The target is human cytochrome c oxidase assembly factor 8 (COA8). Its site is a helical surface rich in charged and polar side chains, and the binder is an antibody Fv. All structures and binding effects described here are computed predictions, not experimental measurements.

Target sequence: APERGAERRDTAPSGVSRFCPPRKSCHDWIGPPDKYSNLRPVHFYIPENESPLEQKLRKLRQETQEWNQQFWANQNLTFSKEKEEFIHSRLKTKGLGLRTESGQKATLNAEEMADFYKEFLSKNFQKHMYYNRDWYKRNFAITFFMGKVALERIWNKLKQKQKKRSN

Starting design: VH: EVQLVESGGGLVQPGRSLRLSCAASGFTFSSYGMNWVRQAPGKGLEWVSYISSSGGSTSYADSVQGRFTISRDNGKNSLYLQMNSLRAEDTALYFCAKDTYYGSWSFDYWGQGTMVTVSS VL: QSELTQPRSVSGSPGQSVTISCTGTSSNIGAGYDVHWYQQHPGKAPKLLISDNSNRPSGVPDRFSGSKSGNTASLTISGLQAEDEADYYCQSYDSSLDAYVFGTGTDVTVL

Predicted structure:
């Protein structure tokens, strides 16, 4: 699918932060951190005459980014929710209010919070193990196709130089 | 051991809606893109729709664009196709198909299909 | 909408070879997109037979082979057996439609 960063560099209409790297052309560009995952999305540029191999690599990178952003957004929300619930439960058990005298949210000390962190890590161990496995598989595939694209581009440049000399 | 089981097909009148489901097992469902492919009686295969592993990207054949909506629930290992404004030409056996690999353009496992018949 | 063109049927005797062609256009096979092949027995779901032009997935007999040149891909079945009697479909991607496209299908008969 086409993206905003897909057009060739020319005088573009105005919009929210048309980032173009200092390297003199519109390339993939990195947006601000996602609110939920804290990851910076990559806005992929679709070059004119994108080869089938280049398209495959771009789609793989796009879908890997989506997958990664969704995982961390879900984990960050779950972590925040369970942390608040743990704190509220422990404060209630102590007979304490949810807010300090200054109106800020009451917290637990580091030793008390250690129980939460241990429980959360243990509970999510298997999910993170599967995530790490898939992350490595995806990055291996991406690296493999990046290599193939690089070779394709070198080969095409050599063929064009050969044509120019023979003409 | 990979299994894909479609359901929700049936006989409906033109203009009505139908929702197909596909239950997946034997693989990490949330890691792969999924597709719907249909086959009219006595005819060949036609790709219908795609959804990425996270659900963040979708695409549709021109013939169904704007009428069909693909979705997934990775918590339930389920794929769905909401079919609105059905037409006689939508009559087909609908297959659920798994991408071979992350972002691949081939389909290594298919369900047995669920039959949708659109007739007055 | 666009379909890859295959012969309607091919036939051969047991032990012989048959070749199924799959012809596309400059927006799919001719643009360099890979071709995949599926086998479909009557009343059954398709099965991936060849991926990425010539790769044989695990469990597919080595008598099946694929190749691609220009706008045309070929599936060859060497040493034809009775169980090879089925419909065969090629599939690729079309950049002008931004869609996966299947071939018209070929009915293979074992005589």
């Amino acid at each position: 699918a086409p993206e905003r960063g897909a057009e060739r560099r020319d005088t573009a209409p105005s919009g929210v932060s048309r980032f173009c790297p200092p390297r003199k052309s519109c390339h993939d560009w990195i947006g601000p951190p996602d609110k939920y995952s804290n990851l910076r999305p990559v806005h992929f540029y679709i070059p004119e005459n994108e080869s089938p191999l280049e398209q495959k690599l771009r789609k793989l990178r796009q879908e890997t980014q989506e997958w990664n952003q969704q995982f961390w957004a879900n984990q960050n929300l779950t972590f925040s929710k369970e942390k608040e619930e743990f704190i509220h439960s422990r404060l209630k058990t102590k007979g304490l209010g949810l807010r300090t005298e200054s109106g800020q949210k009451a917290t637990l000390n580091a030793e008390e919070m250690a129980d939460f962190y241990k429980e959360f890590l243990s509970k999510n161990f298997q999910k993170h193990m599967y995530y790490n496995r898939d992350w490595y598989k995806r990055n291996f595939a991406i690296t493999f196709f990046m290599g193939k694209v690089a070779l394709e581009r070198i080969w095409n440049k050599l063929k064009q130089k050969q044509k120019k000399r023979s003409n | 051991e990979v299994q894909l089981v479609e359901s929700g097909g049936g006989l409906v009148q033109p203009g009505r809606s139908l929702r197909l489901s596909c239950a997946a097992s034997g693989f990490t469902f949330s890691s792969y893109g999924m597709n719907w492919v249909r086959q009219a009686p006595g005819k060949g295969l036609e790709w219908v729709s795609y959804i990425s592993s996270s659900g963040g990207s979708t695409s549709y054949a021109d013939s169904v664009q704007g009428r069909f909506t693909i979705s997934r629930d990775n918590g339930k290992n389920s794929l769905y196709l909401q079919m609105n404004s059905l037409r006689a030409e939508d009559t087909a056996l609908y297959f659920c198909a798994k991408d071979t690999y992350y972002g691949s353009w081939s389909f290594d496992y298919w369900g047995q299909g669920t039959m949708v018949t659109v007739s007055s | 909408q666009s379909e890859l063109t295959q012969p309607r049927s091919v036939s051969g005797s047991p032990g012989q070879s048959v070749t199924i062609s799959c012809t596309g256009t400059s927006s799919n096979i001719g643009a360099g997109y890979d071709v995949h092949w599926y086998q479909q027995h009557p009343g059954k779901a398709p099965k991936l037979l060849i991926s990425d032009n010539s790769n044989r997935p695990s469990g597919v007999p080595d008598r099946f082979s694929g190749s691609k040149s220009g706008n045309t891909a070929s599936l060859t079945i060497s040493g034809l057996q009775a169980e090879d009697e089925a419909d065969y479909y090629c599939q690729s991607y079309d950049s002008s439609l931004d869609a996966y496209v299947f071939g018209t299908g070929t009915d293979v008969t074992v005589l």

Binder residues are marked HC (heavy chain) or LC (light chain) and numbered sequentially along each chain; unmarked residues belong to the target. Initially, HC Y50 and serines in CDR-H1 and CDR-H2 form hydrogen bonds with E63, E66, D134 and R138. HC Y102 rests against K137, and HC W105 lies across Q55, K56 and K59. LC Y33 meets P52 and Q55, while LC D34 and LC D52 form salt bridges with K56. Each step edits the template, the best design so far.

Step 1 combines HC Y101E with LC G32D, and predicted affinity is essentially unchanged. In CDR-H3, glutamate turns a glancing contact with K137 into a salt bridge, while the CDR-L1 aspartate only grazes P52, as glycine did. The charge pair brings no evident net benefit, and neither edit is kept.

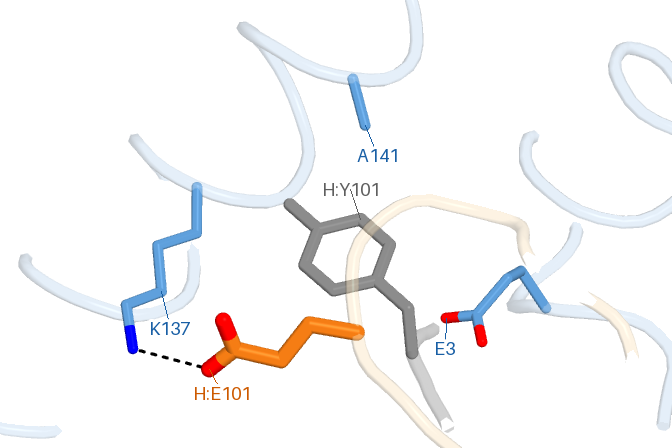
HC Y101E with E3, K137 and A141, showing the old side chain in gray, the new one in orange and target residues in blue. Each close-up shows one of several predicted models, with close polar atoms joined by dashes; the text counts only contacts that most of the models share.

Step 2 pairs HC S53H with HC Y101E, and the design is predicted to bind more weakly. Histidine in CDR-H2 leans against E63 and W67 but gives up the serine's hydrogen bond to R138, and neighboring serines lose contacts with E63, E66 and Q70. HC E101 merely brushes K137. The larger ring may disturb this polar loop, although its effect is not isolated. The template stands.

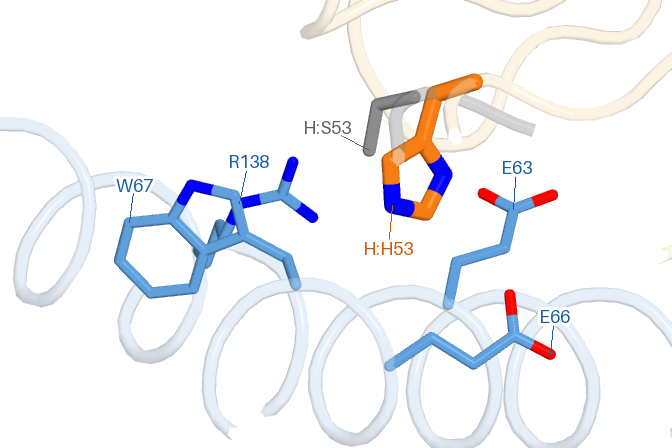
HC S53H with E63, E66, W67 and R138.

Step 3 introduces HC Y102F, LC G30E and LC N55D, and ranks about level with the template. Phenylalanine extends the CDR-H3 packing from K137 to R138, whereas the acids in CDR-L1 and CDR-L2 find no stable partner. HC Y101 gains contacts with K56 and F145, but HC S54 loses its packing against Q70. The edits are set aside.

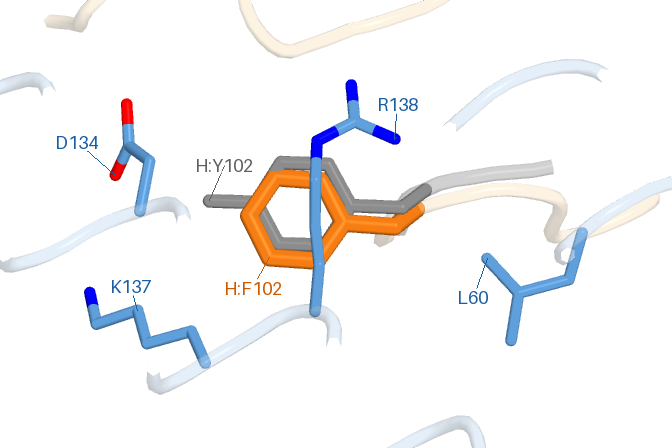
HC Y102F with L60, D134, K137 and R138.

Step 4 makes HC T100Y and HC Y102F, and predicted affinity rises. Where tyrosine packed against K137 alone, HC F102 covers D134, K137 and R138, and framework residue HC N74 gains a hydrogen bond to Q70. A ring without a hydroxyl may fit the aliphatic parts of these charged side chains well. However, the same edit accompanied no gain in step 3, so HC Y100, despite lacking a stable target contact, may help by shaping CDR-H3. Both edits enter the template.

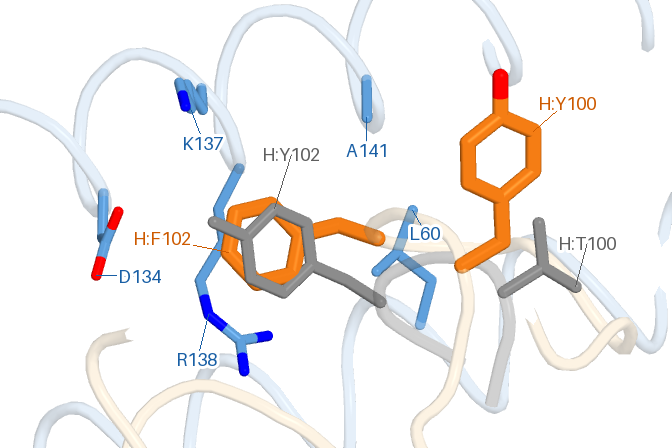
HC Y102F and HC T100Y with L60, D134, K137, R138 and A141.

With HC S59E and HC S104Y in step 5, predicted affinity holds about steady. Neither serine had a lasting contact; now the CDR-H2 glutamate forms a salt bridge with K59 and the CDR-H3 tyrosine skims F144 and F145. HC S31 and HC S53 gain hydrogen bonds, but HC Y50 releases E63 and HC S57 releases E66. These changes may cancel, and the template is retained.

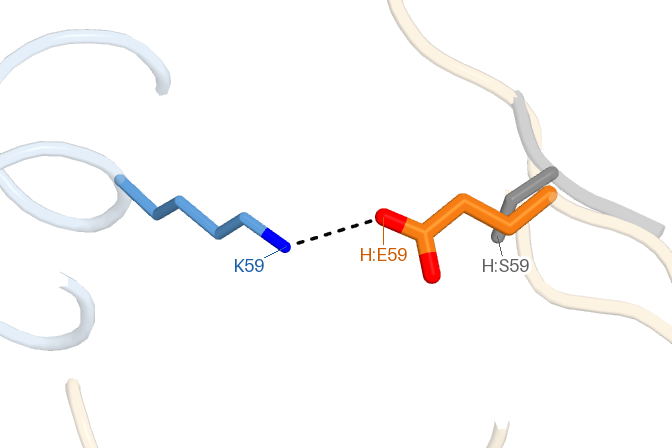
HC S59E with K59.

Step 6 couples HC S59E with LC A99G, and the design is predicted to bind more tightly. Glutamate again reaches K59, which serine did not, and LC Y93 adds a hydrogen bond to that lysine. Neither alanine nor glycine in CDR-L3 holds the target. The salt bridge is a plausible contributor, but given step 5, the accompanying edit may also matter. Both are carried forward.

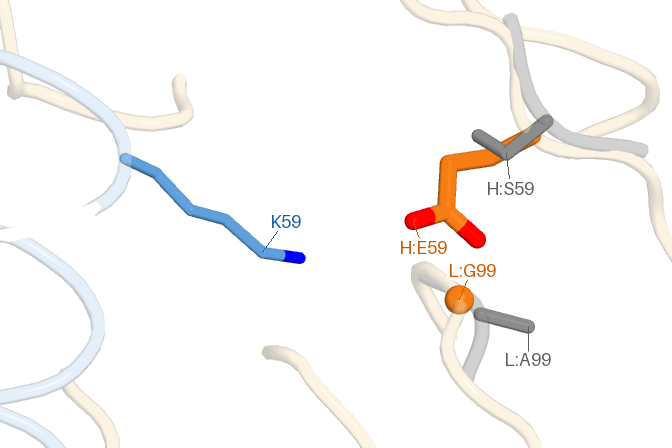
HC S59E and LC A99G with K59.

Step 7 applies HC Y101E, HC S106A and LC G30E, with little change in rank. None of these positions engages the target before or after. CDR-H2 picks up packing against E7 and R8, outside the helical site, while LC Y93 loses its bond to K59. Nothing is adopted.

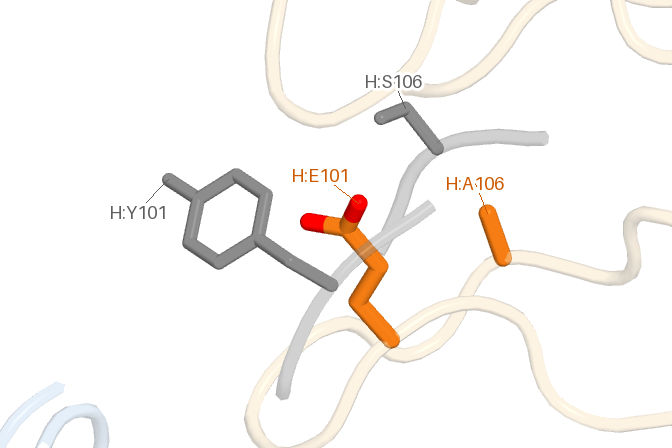
HC Y101E and HC S106A, with no target residue near enough to draw.

Step 8 tries HC Y101E and HC S106A with LC N55D, and by the model the design is about as likely to bind. The edited residues again lack stable contacts. E63 exchanges its hydrogen bond with HC Y50 for bonds with HC S53 and lies near the like-charged HC D99, and LC Y93 lets go of K59. The template stays.

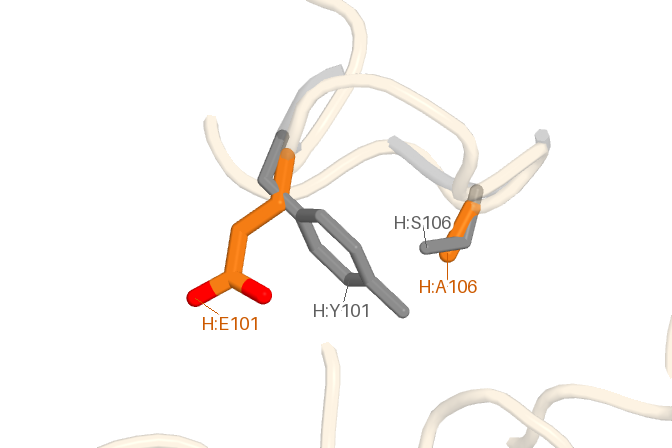
HC Y101E and HC S106A, without nearby target residues.

Step 9 tests LC N55D alone, and predicted affinity scarcely moves. Neither amide nor acid holds the target, which suggests that charge here matters little by itself. LC Y33 gains packing against Q55 as LC Y93 loses its bond to K59. The edit is not kept.

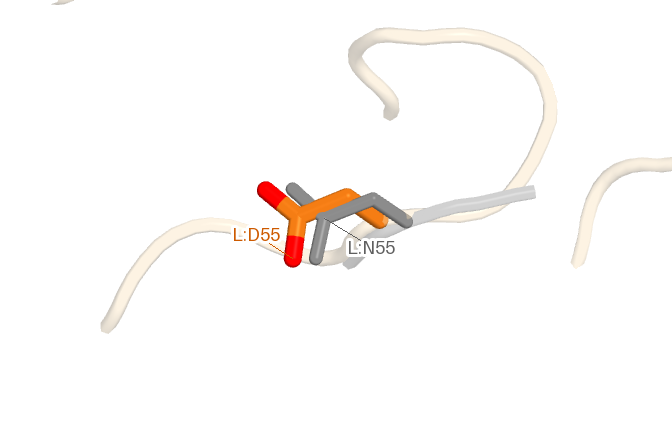
LC N55D, with no target residue in drawing range.

Step 10 joins HC Y101E to LC N55E and ranks about the same as the template. Like the residues they replace, neither glutamate finds a steady partner. The salt bridge from LC D52 to K56 and the bond from LC Y93 to K59 disappear without evident cost. The template is unchanged.

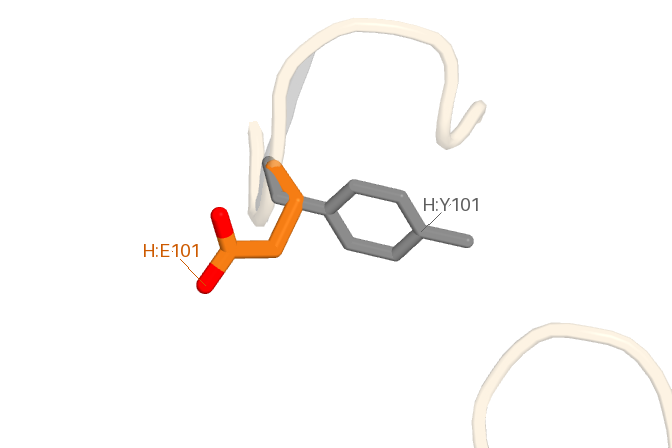
HC Y101E, with no target residue close enough to show.

Step 11 brings together HC Y101E, LC N55D and LC Y100H, and predicted affinity is slightly higher. No edited position makes a lasting contact in either form, and the only gain is LC Y33 packing against Q55, also seen in the neutral step 9. The contacts therefore do not explain the result, nor can the CDR-L3 histidine be credited alone. All three edits join the template.

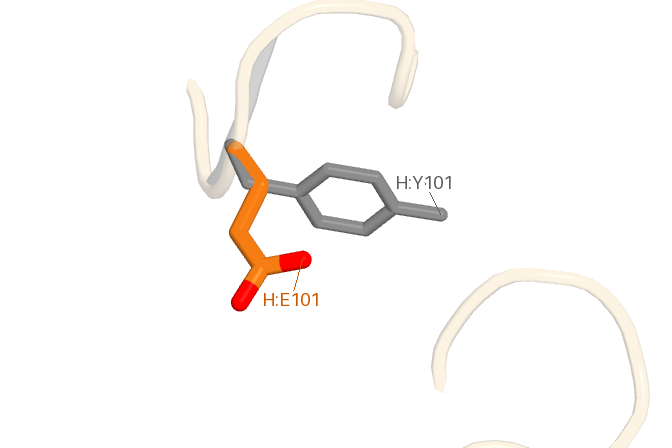
HC Y101E, without nearby target residues.

Step 12 makes HC S106A, LC G30E and the reversion LC G99A, leaving predicted affinity much as it was. These positions still have no steady contact. HC S57 gains a hydrogen bond to E66, while HC S31 loses one to W67 and LC D52 loses its salt bridge to K56. The glycine appears dispensable in this combination, but the template is retained.

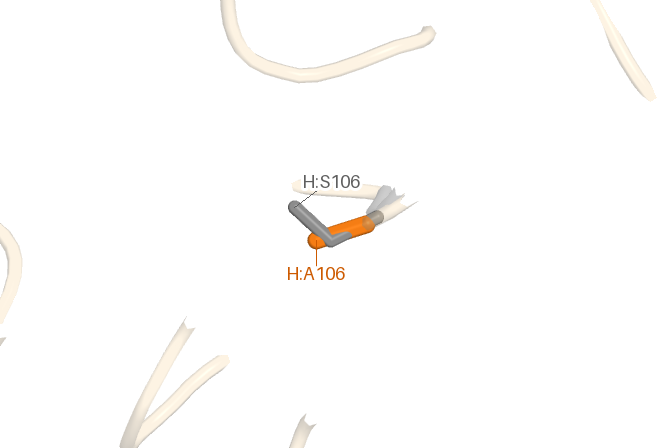
HC S106A, with no target residue near enough to draw.

Step 13 introduces HC S54H, HC E59Q and LC Y33Q, and predicted affinity falls slightly. Histidine adds packing against W67 but loses the serine's side-chain bond to E66 and backbone bond to Q70. Although CDR-H2 forms other bonds to E66, HC S53 releases R138 and HC N74 releases Q70. Neutral HC Q59 only grazes K59, and LC Q33 preserves the tyrosine's contacts except its packing against Q55. The lost salt bridge is one plausible cause among several, and the edits are discarded.

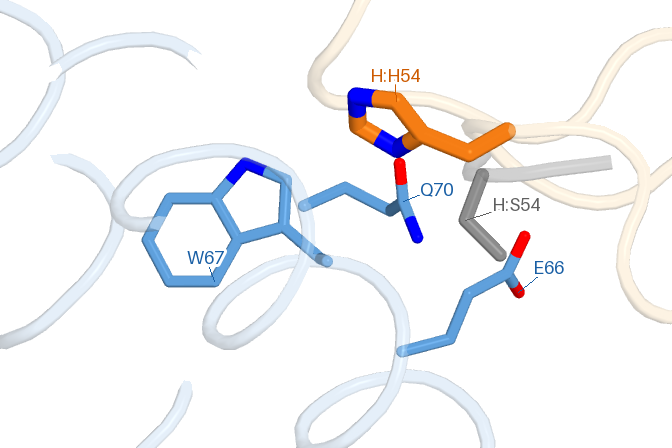
HC S54H with E66, W67 and Q70.

Step 14 combines LC G30E, LC D55E and LC G99A, and the design is predicted to bind about as tightly. Old and new residues alike lack persistent contacts, and HC S31 loses its bond to W67. None of the edits is adopted.

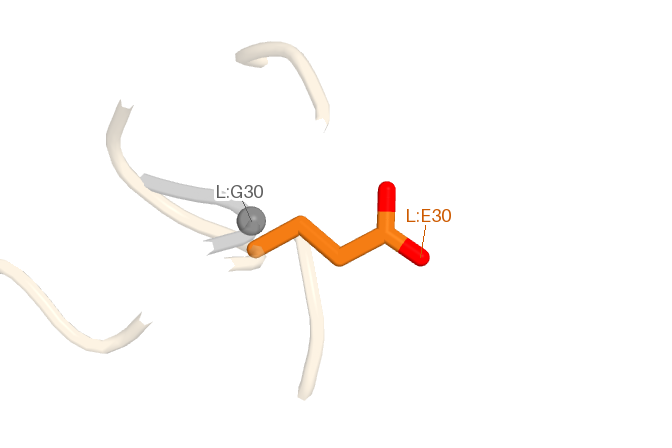
LC G30E, with no target residue in drawing range.

The best design overall is the template from step 11, carrying HC S59E, HC T100Y, HC Y101E, HC Y102F, LC N55D, LC A99G and LC Y100H. It ranks far higher than the start, and its interface is predicted with confidence.

Final design: VH: EVQLVESGGGLVQPGRSLRLSCAASGFTFSSYGMNWVRQAPGKGLEWVSYISSSGGSTEYADSVQGRFTISRDNGKNSLYLQMNSLRAEDTALYFCAKDYEFGSWSFDYWGQGTMVTVSS VL: QSELTQPRSVSGSPGQSVTISCTGTSSNIGAGYDVHWYQQHPGKAPKLLISDNSDRPSGVPDRFSGSKSGNTASLTISGLQAEDEADYYCQSYDSSLDGHVFGTGTDVTVL

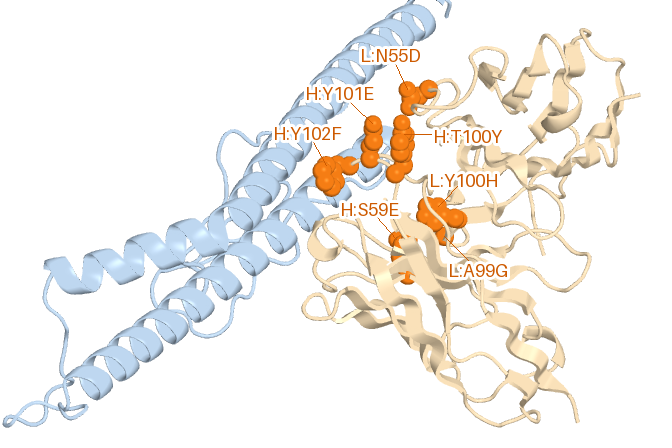
The whole final complex, with the target in pale blue, the binder in pale orange and side chains that differ from the start as orange spheres.

Against this surface, the predictions favor acids that reach the target's lysines: HC E59 for K59, and LC D34 and LC D52 for K56. They also favor aromatic rings laid along its side chains, with HC F102 against D134, K137 and R138 (in company with HC Y100), the unvaried HC W105 across Q55, K56 and K59, and LC Y33 at P52 and Q55. Small hydroxyl-bearing residues at HC S31, HC S53 and HC S54 supply hydrogen bonds to E66, W67, Q70, D134 and R138, while HC Y50 bonds to E63. Histidine in place of HC S53 or HC S54, and glutamine in place of HC E59 or LC Y33, appear best avoided, though each was tried only alongside other edits. Extra acids without a target partner offer little predicted benefit by themselves.